Scientist: The target is the molybdopterin synthase sulfur carrier subunit from Gammaproteobacteria.

Target sequence: MIKVLFFAQTRELVGVDSVTVETDQITAEVLRQQLCGKGEQWAQALQSGKLLVAVNQDMVKMDTVLKSGDEVAFFPPVTGG

Starting minibinder: GSESEESVLENVSIEDLESIIPELEEDARRIRRRLRRLRRRGGRSEELRREERALKRERRFLKRLRKQFKILKKLRQ

In silico complex, binder last:
Amino acid sequence: MIKVLFFAQTRELVGVDSVTVETDQITAEVLRQQLCGKGEQWAQALQSGKLLVAVNQDMVKMDTVLKSGDEVAFFPPVTGG
Amino acid sequence: GSESEESVLENVSIEDLESIIPELEEDARRIRRRLRRLRRRGGRSEELRREERALKRERRFLKRLRKQFKILKKLRQ
């Protein structure tokens, strides 16, 4: 199980501060894509580009493989302007 | 050698940090204002605990992001 945390505008758009996803051995990018599929607000909040990701409070690349028990945090896109 | 310095920049750029840090700082100020109002009302709701948890998480991330920013700035200087 993976716990996903949301901050700032992302937290406001999805309406929750965290979700639990039952998966492992996927990348952070694949996780982002799965969460985007939950609805329009999710897709808007987690659009690709300059979205930053952290695993267990360490900044990582989007191609990082996730494991059960990981905490994943997404930060809002920088190019929203 | 010189490749290790480029590897540090591959994960996060200075420009990304320059954009995200102010946004999180502003959001933290927003949460602190909400907490102040919630505390005036008696201060024991589930809403208060949720906002405190959110602020704590966000401040931890800001500390790490600020550390990375300082390191990258010094390398550029």

All structures and outcomes here are computed rather than measured, so real binding may differ.

The first mutant is R57L. Binder Arg57, in helix 3, lies against target Leu5 and near the similarly charged Lys3. What is the predicted consequence for binding?

Colleague: Essentially unaltered binding is predicted, so the starting design remains the parent. Leu57 touches target Leu5 and Phe7, but trading a possible charge repulsion for hydrophobic contact apparently gains little.

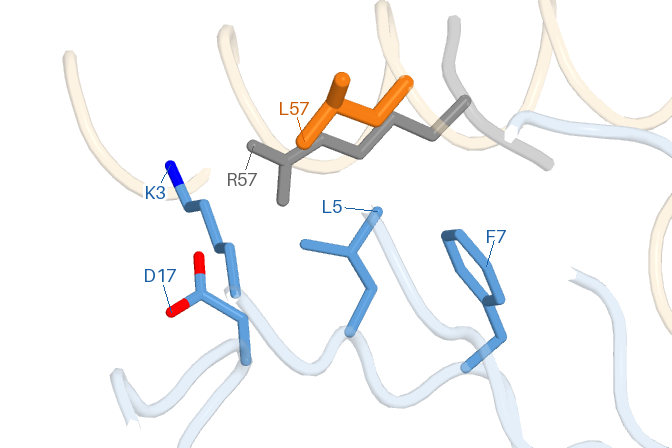
R57L, with the old side chain gray, the new one orange, and target Lys3, Leu5, Phe7 and Asp17 blue. Only one of the repeated predictions is pictured each time, with dashes for its possible hydrogen bonds; the text counts only contacts that most of the models share.

Scientist: Binder Ile20 touches target Phe75, while binder Phe61 meets target Ala54, Gln57 and Phe75. With I20R and F61M, would the modelled binder hold on more firmly?

Colleague: No, less firmly in the prediction, and the parent stays. The mutant has no reliable placement on the target. Putting a charge beside Phe75 and removing an aromatic ring could each disturb hydrophobic packing, but their effects cannot be separated.

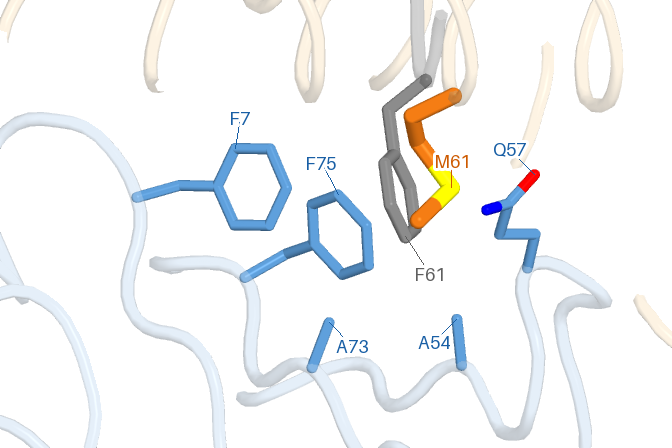
F61M with target Phe7, Ala54, Gln57, Ala73 and Phe75.

Scientist: Binder Arg34, in helix 2, sits near another positive charge, target Arg11. Is R34A likely to hurt the interaction?

Colleague: No, the predicted interaction stays about the same, so the edit is dropped. Ala34 makes no lasting contact, while binder Asn11 gains contacts with target Met59, Val60 and Lys61. The repulsion was probably minor.

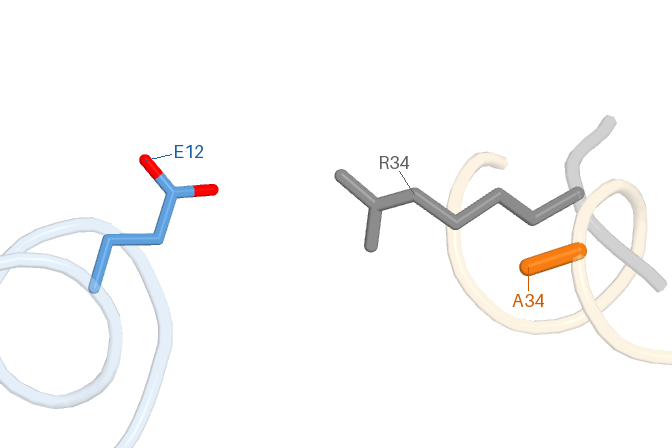
R34A with target Glu12.

Scientist: Binder Ala54, in helix 3, only grazes target Arg11. How would you summarise the expected effect of A54H?

Colleague: Enhanced binding is predicted, and this mutant becomes the parent. His54 rests against target Phe7 and Arg11, so its ring plausibly fills space that alanine leaves empty. Binder Asn11 and Ile20 also gain contacts with target Val60 and Leu52, respectively.

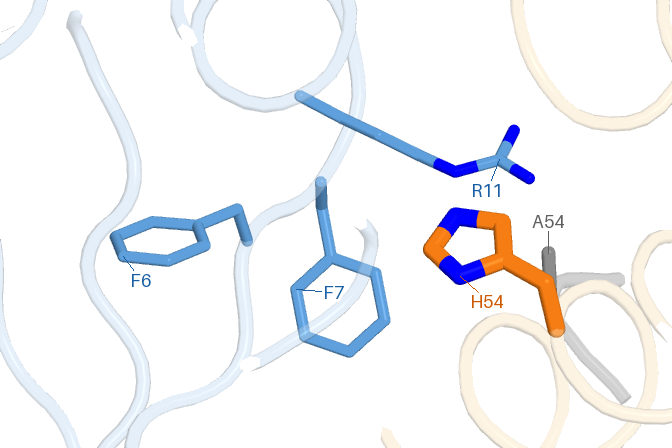
A54H with target Phe6, Phe7 and Arg11.

Scientist: Binder Glu58 lies against target Phe7. Would E58V give a firmer predicted hold?

Colleague: No, it is expected to hold about as firmly as before, and the parent stays. Val58 still touches Phe7, suggesting that either side chain supplies enough nonpolar surface. Binder Leu24 also reaches that ring, while binder Arg50 approaches the like-charged target Arg11.

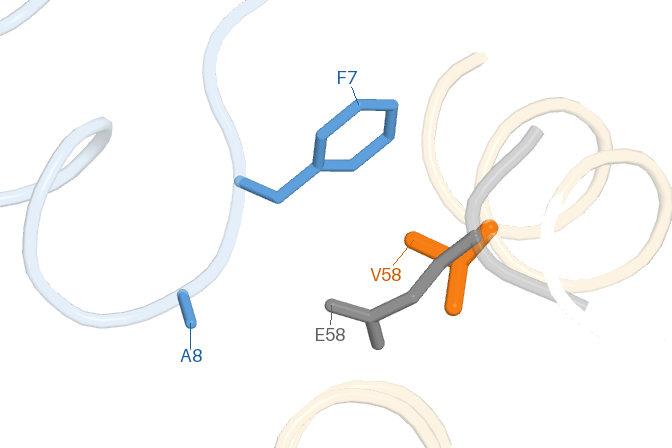
E58V with target Phe7 and Ala8.

Scientist: Binder Pro22, in helix 2, has no consistent contact with the target. Is P22Q likely to hurt?

Colleague: No, it is predicted to help, and it is carried forward. Gln22 makes no lasting contact either, but binder Glu23 now meets target Ala8, and binder Leu24 meets target Phe7. Proline disrupts helical hydrogen bonding, so replacing it may seat its neighbours better.

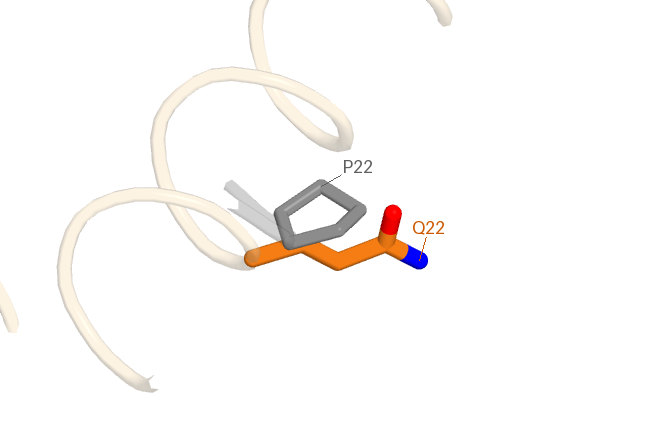
P22Q, with no target residue close enough to draw.

Scientist: Binder Glu58 touches target Phe7, and binder Arg64 touches target Gln57 and forms a salt bridge with Asp58. What is predicted for E58K with R64Y?

Colleague: Greatly reduced binding is predicted, so the parent stays. No dependable bound arrangement emerges. Tyrosine cannot keep the salt bridge, and Lys58 adds positive charge to an arginine-rich helix. Either or both could be responsible.

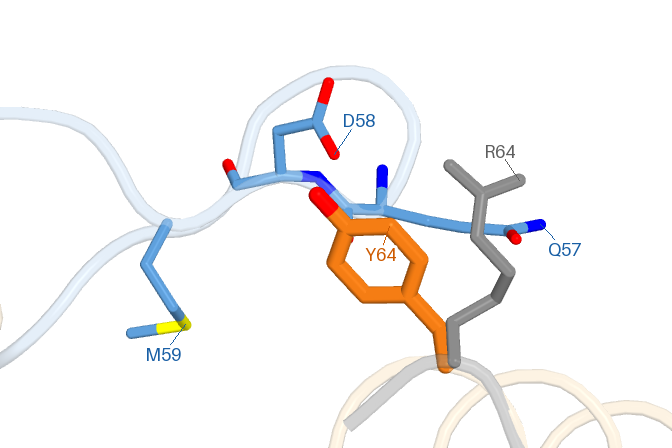
R64Y laid onto the parent's pose, with target Gln57, Asp58 and Met59.

Scientist: The next mutant combines R60L, R64G and L65Y in helix 3. Binder Arg60 brushes target Gln57 and Glu71, Arg64 engages target Gln57 and Asp58, and Leu65 touches target Met59. Would it be expected to hold more firmly?

Colleague: No, less firmly in the prediction, so none is kept. Leu60 and Gly64 only skim target Gln57, while Tyr65 reaches target Met59 and Phe75. Despite some new contacts elsewhere, the salt bridge disappears and binder Asn11 loses target Met59 and Val60. Those losses, or glycine loosening the helix, may outweigh the gains.

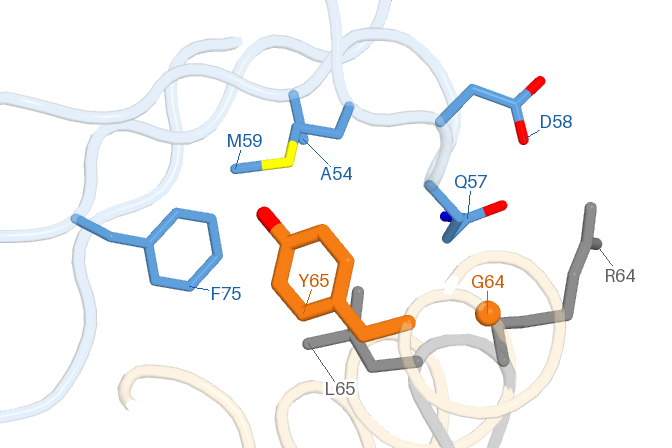
L65Y and R64G with target Ala54, Gln57, Asp58, Met59 and Phe75.

Scientist: Is R60K alone likely to hurt, given binder Arg60's glancing contact with target Gln57 and Glu71?

Colleague: No, the computed interaction stays about the same, and the parent keeps arginine. Lys60 has no persistent partner, and binder Asp27 loses a hydrogen bond to the backbone of target Ala8. Position 60 seems to contribute little in this parent.

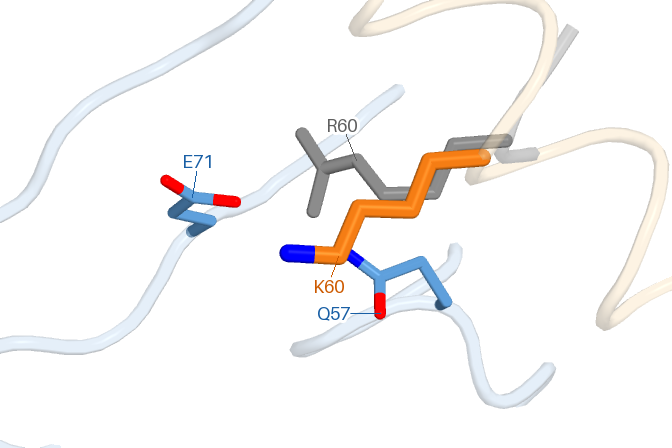
R60K with target Gln57 and Glu71.

Scientist: Binder Phe61 now sits among target Phe7, Ala54, Gln57, Ala73 and Phe75. What is the expected consequence of F61Y?

Colleague: Enhanced binding is predicted, making this the parent. Tyr61 keeps most of those contacts, exchanges target Ala54 for Leu5, and hydrogen bonds to target Glu71. Binder Arg57 also reaches target Phe7. Tyrosine probably suits this hydrophobic patch because its ring preserves the packing while its hydroxyl finds a polar partner.

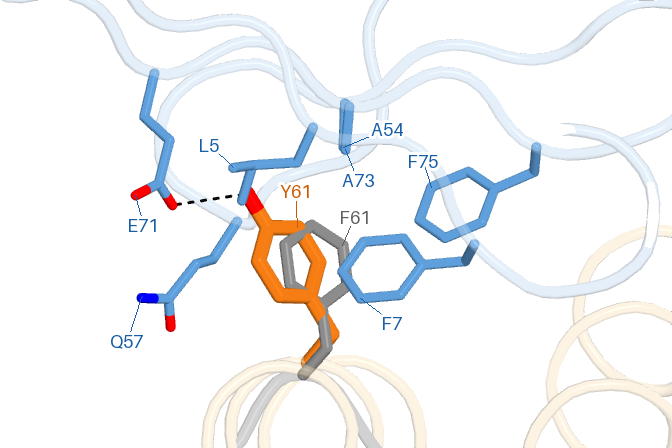
F61Y with target Leu5, Phe7, Ala54, Gln57, Glu71, Ala73 and Phe75.

Scientist: Binder Val8, in helix 1, has no regular target contact, while Arg64 engages target Gln57 and Asp58. Would V8L with R64K tighten the modelled hold?

Colleague: Yes, a firmer hold is predicted, and both edits are carried forward. Leu8 grazes target Met59, Lys64 preserves arginine's contacts, including the salt bridge, and binder Gln68 gains a hydrogen bond to the backbone of target Gln57. The local fit may improve, though neither edit can be credited alone.

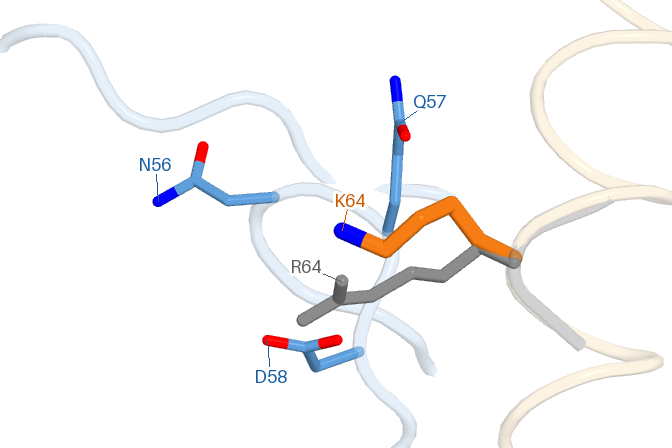
R64K with target Asn56, Gln57 and Asp58.

Scientist: Binder Leu8 grazes target Met59, His54 touches target Phe7 and Arg11, and Gln68 hydrogen bonds to the target backbone at Gln57 and Met59. Are L8I, H54K and Q68S together likely to hurt?

Colleague: Yes, they are predicted to hurt, and the parent stays. Ile8 contacts target Met59 and Val60, but binder Asn11 loses both. Lys54 forms a salt bridge with target Asp17, yet leaves Phe7 and sits beside the positive Arg11. Ser68 only brushes target Met59. The lost ring contact and backbone bonds may outweigh the gains, which include a salt bridge from binder Asp27 to target Arg11.

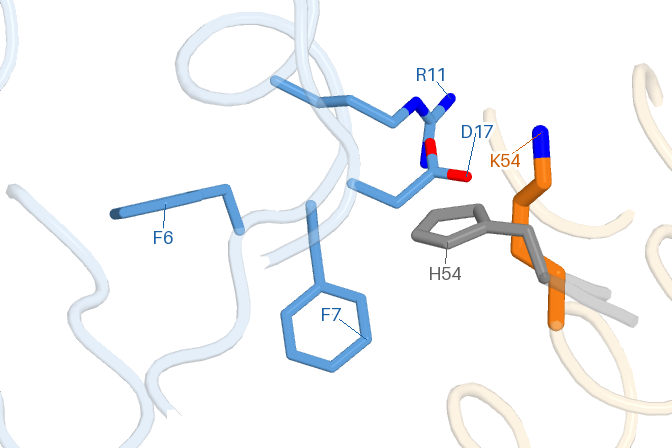
H54K with target Phe6, Phe7, Arg11 and Asp17.

Scientist: Binder Asp16, in helix 2, leans on target Leu52. What does D16E do to predicted binding?

Colleague: Predicted binding is essentially unaltered, so aspartate stays. Glu16 keeps the same charge and contact, and its extra length seems to add nothing useful.

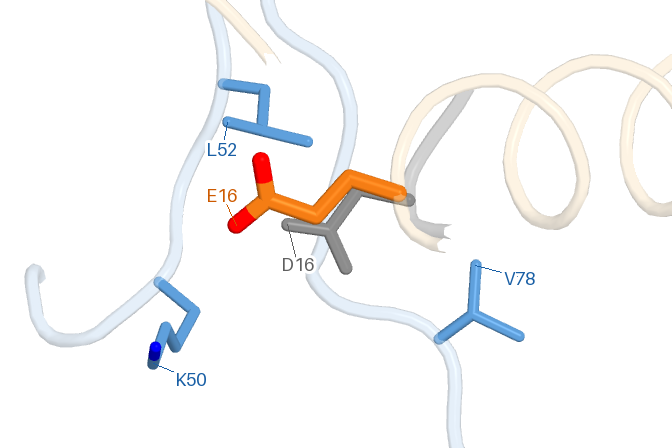
D16E with target Lys50, Leu52 and Val78.

Scientist: Binder Val12, in a loop, touches target Met59. In helix 2, Glu23 skims target Ala8, Pro76 and Val78, and Leu24 lies against target Phe7 and Phe75. Would V12D, E23A and L24K give a firmer modelled hold?

Colleague: No, a far weaker hold is predicted, and none is kept. The mutant cannot be placed with confidence. Charging two hydrophobic contact positions is a plausible cause, since burying charge is costly, but no edit is isolated.

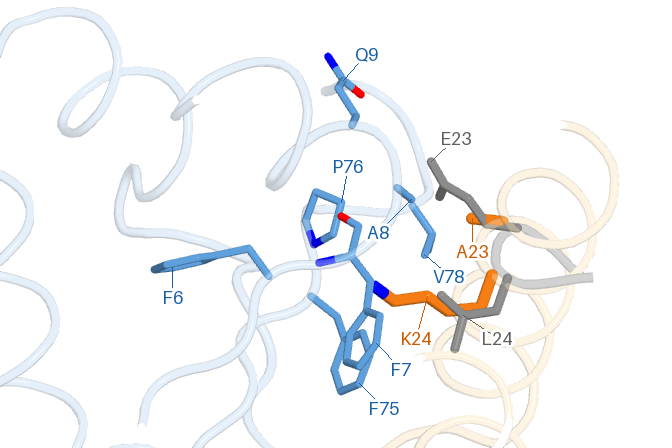
L24K and E23A laid onto the parent's pose, with target Phe6, Phe7, Ala8, Gln9, Phe75, Pro76 and Val78.

Scientist: Binder Leu8 lightly contacts target Met59, and Ile20 rests against target Leu52 and Phe75. Is L8Y with I20V likely to hurt?

Colleague: Yes, it is expected to hurt, so the parent stays. Tyr8 still only grazes Met59, and Val20 keeps Phe75 but loses Leu52. Although contacts appear elsewhere, binder Asp16 also loses target Leu52, and binder Asn11 loses target Met59. Valine may be too short, or tyrosine may displace helix 1.

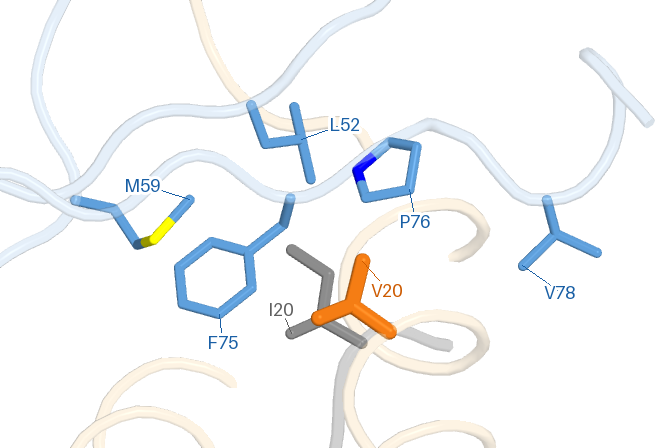
I20V with target Leu52, Met59, Phe75, Pro76 and Val78.

Scientist: Binder Asn11 touches target Met59 and Val60, hydrogen bonding to the Met59 backbone. Binder Arg57 meets target Leu5 and Phe7 near Lys3, and binder Lys70 has no stable contact. What is predicted for N11A, R57N and K70R?

Colleague: Enhanced binding is predicted, and all three enter the parent. Ala11 keeps both neighbours without the hydrogen bond, Asn57 retains only Phe7, and Arg70 stays out of regular contact. Binder Glu23 meets target Ala8, and binder Arg60 gains a salt bridge with target Glu71. That bridge may help. So might relief from Lys3, although R57L removed the same repulsion without benefit.

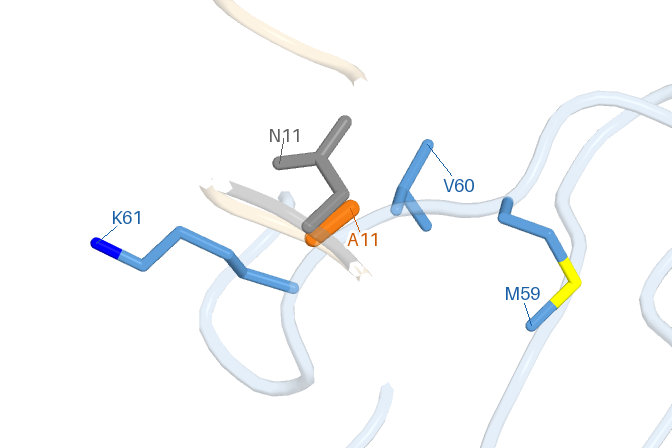
N11A with target Met59, Val60 and Lys61.

Scientist: Binder Leu24 contacts target Phe7 and Phe75, and binder Glu51 forms a salt bridge with target Arg11. With L24F and E51Q, would the modelled binder hold more firmly?

Colleague: No, less firmly in the prediction, so the parent stays. Phe24 touches the same rings, while Gln51 has no lasting contact. Losing the salt bridge is a likely cost, though the bulkier Phe24 could also contribute.

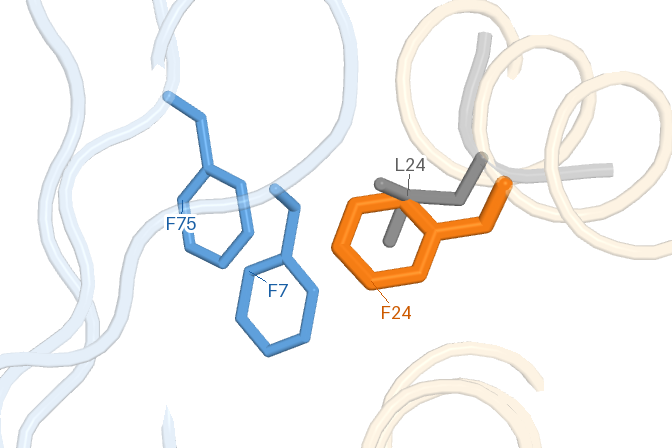
L24F with target Phe7 and Phe75.

Scientist: Which design comes out best overall?

Colleague: The current parent, carrying V8L, N11A, P22Q, A54H, R57N, F61Y, R64K and K70R. It is predicted to bind far better than the start, with a confidently modelled interface.

Final sequence: GSESEESLLEAVSIEDLESIIQELEEDARRIRRRLRRLRRRGGRSEELRREERHLKNERRYLKKLRKQFRILKKLRQ

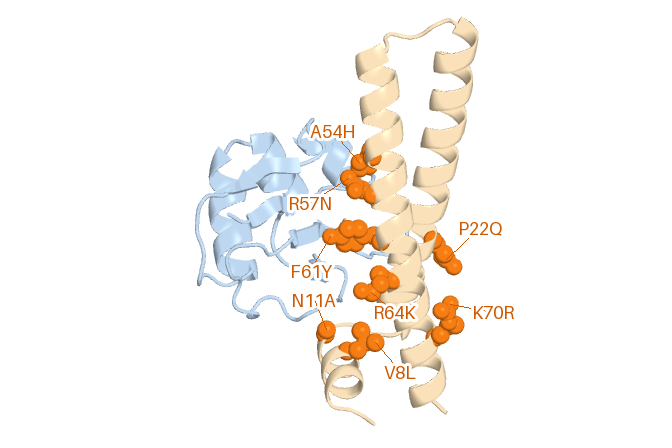
The whole final complex, with the target pale blue, the binder pale orange, and side chains that differ from the start as orange spheres.

Scientist: What does this target want from a binder?

Colleague: The predictions favor hydrophobic cover for target Phe7, Leu52, Met59 and Phe75, supplied by binder Val12, Ile20, Leu24, Tyr61 and Leu65. Single edits support tyrosine at binder position 61, reaching target Glu71, histidine at 54, against target Phe7 and Arg11, and glutamine over proline at 22.

Around that core, they favor an acid at binder position 51 for target Arg11, a positive side chain at 64 for target Asp58, and glutamine at 68 for the target backbone. They disfavor charges at binder positions 12, 20 and 24, shortening Ile20, and giving up those polar contacts, though these lessons come from combined edits and are less certain.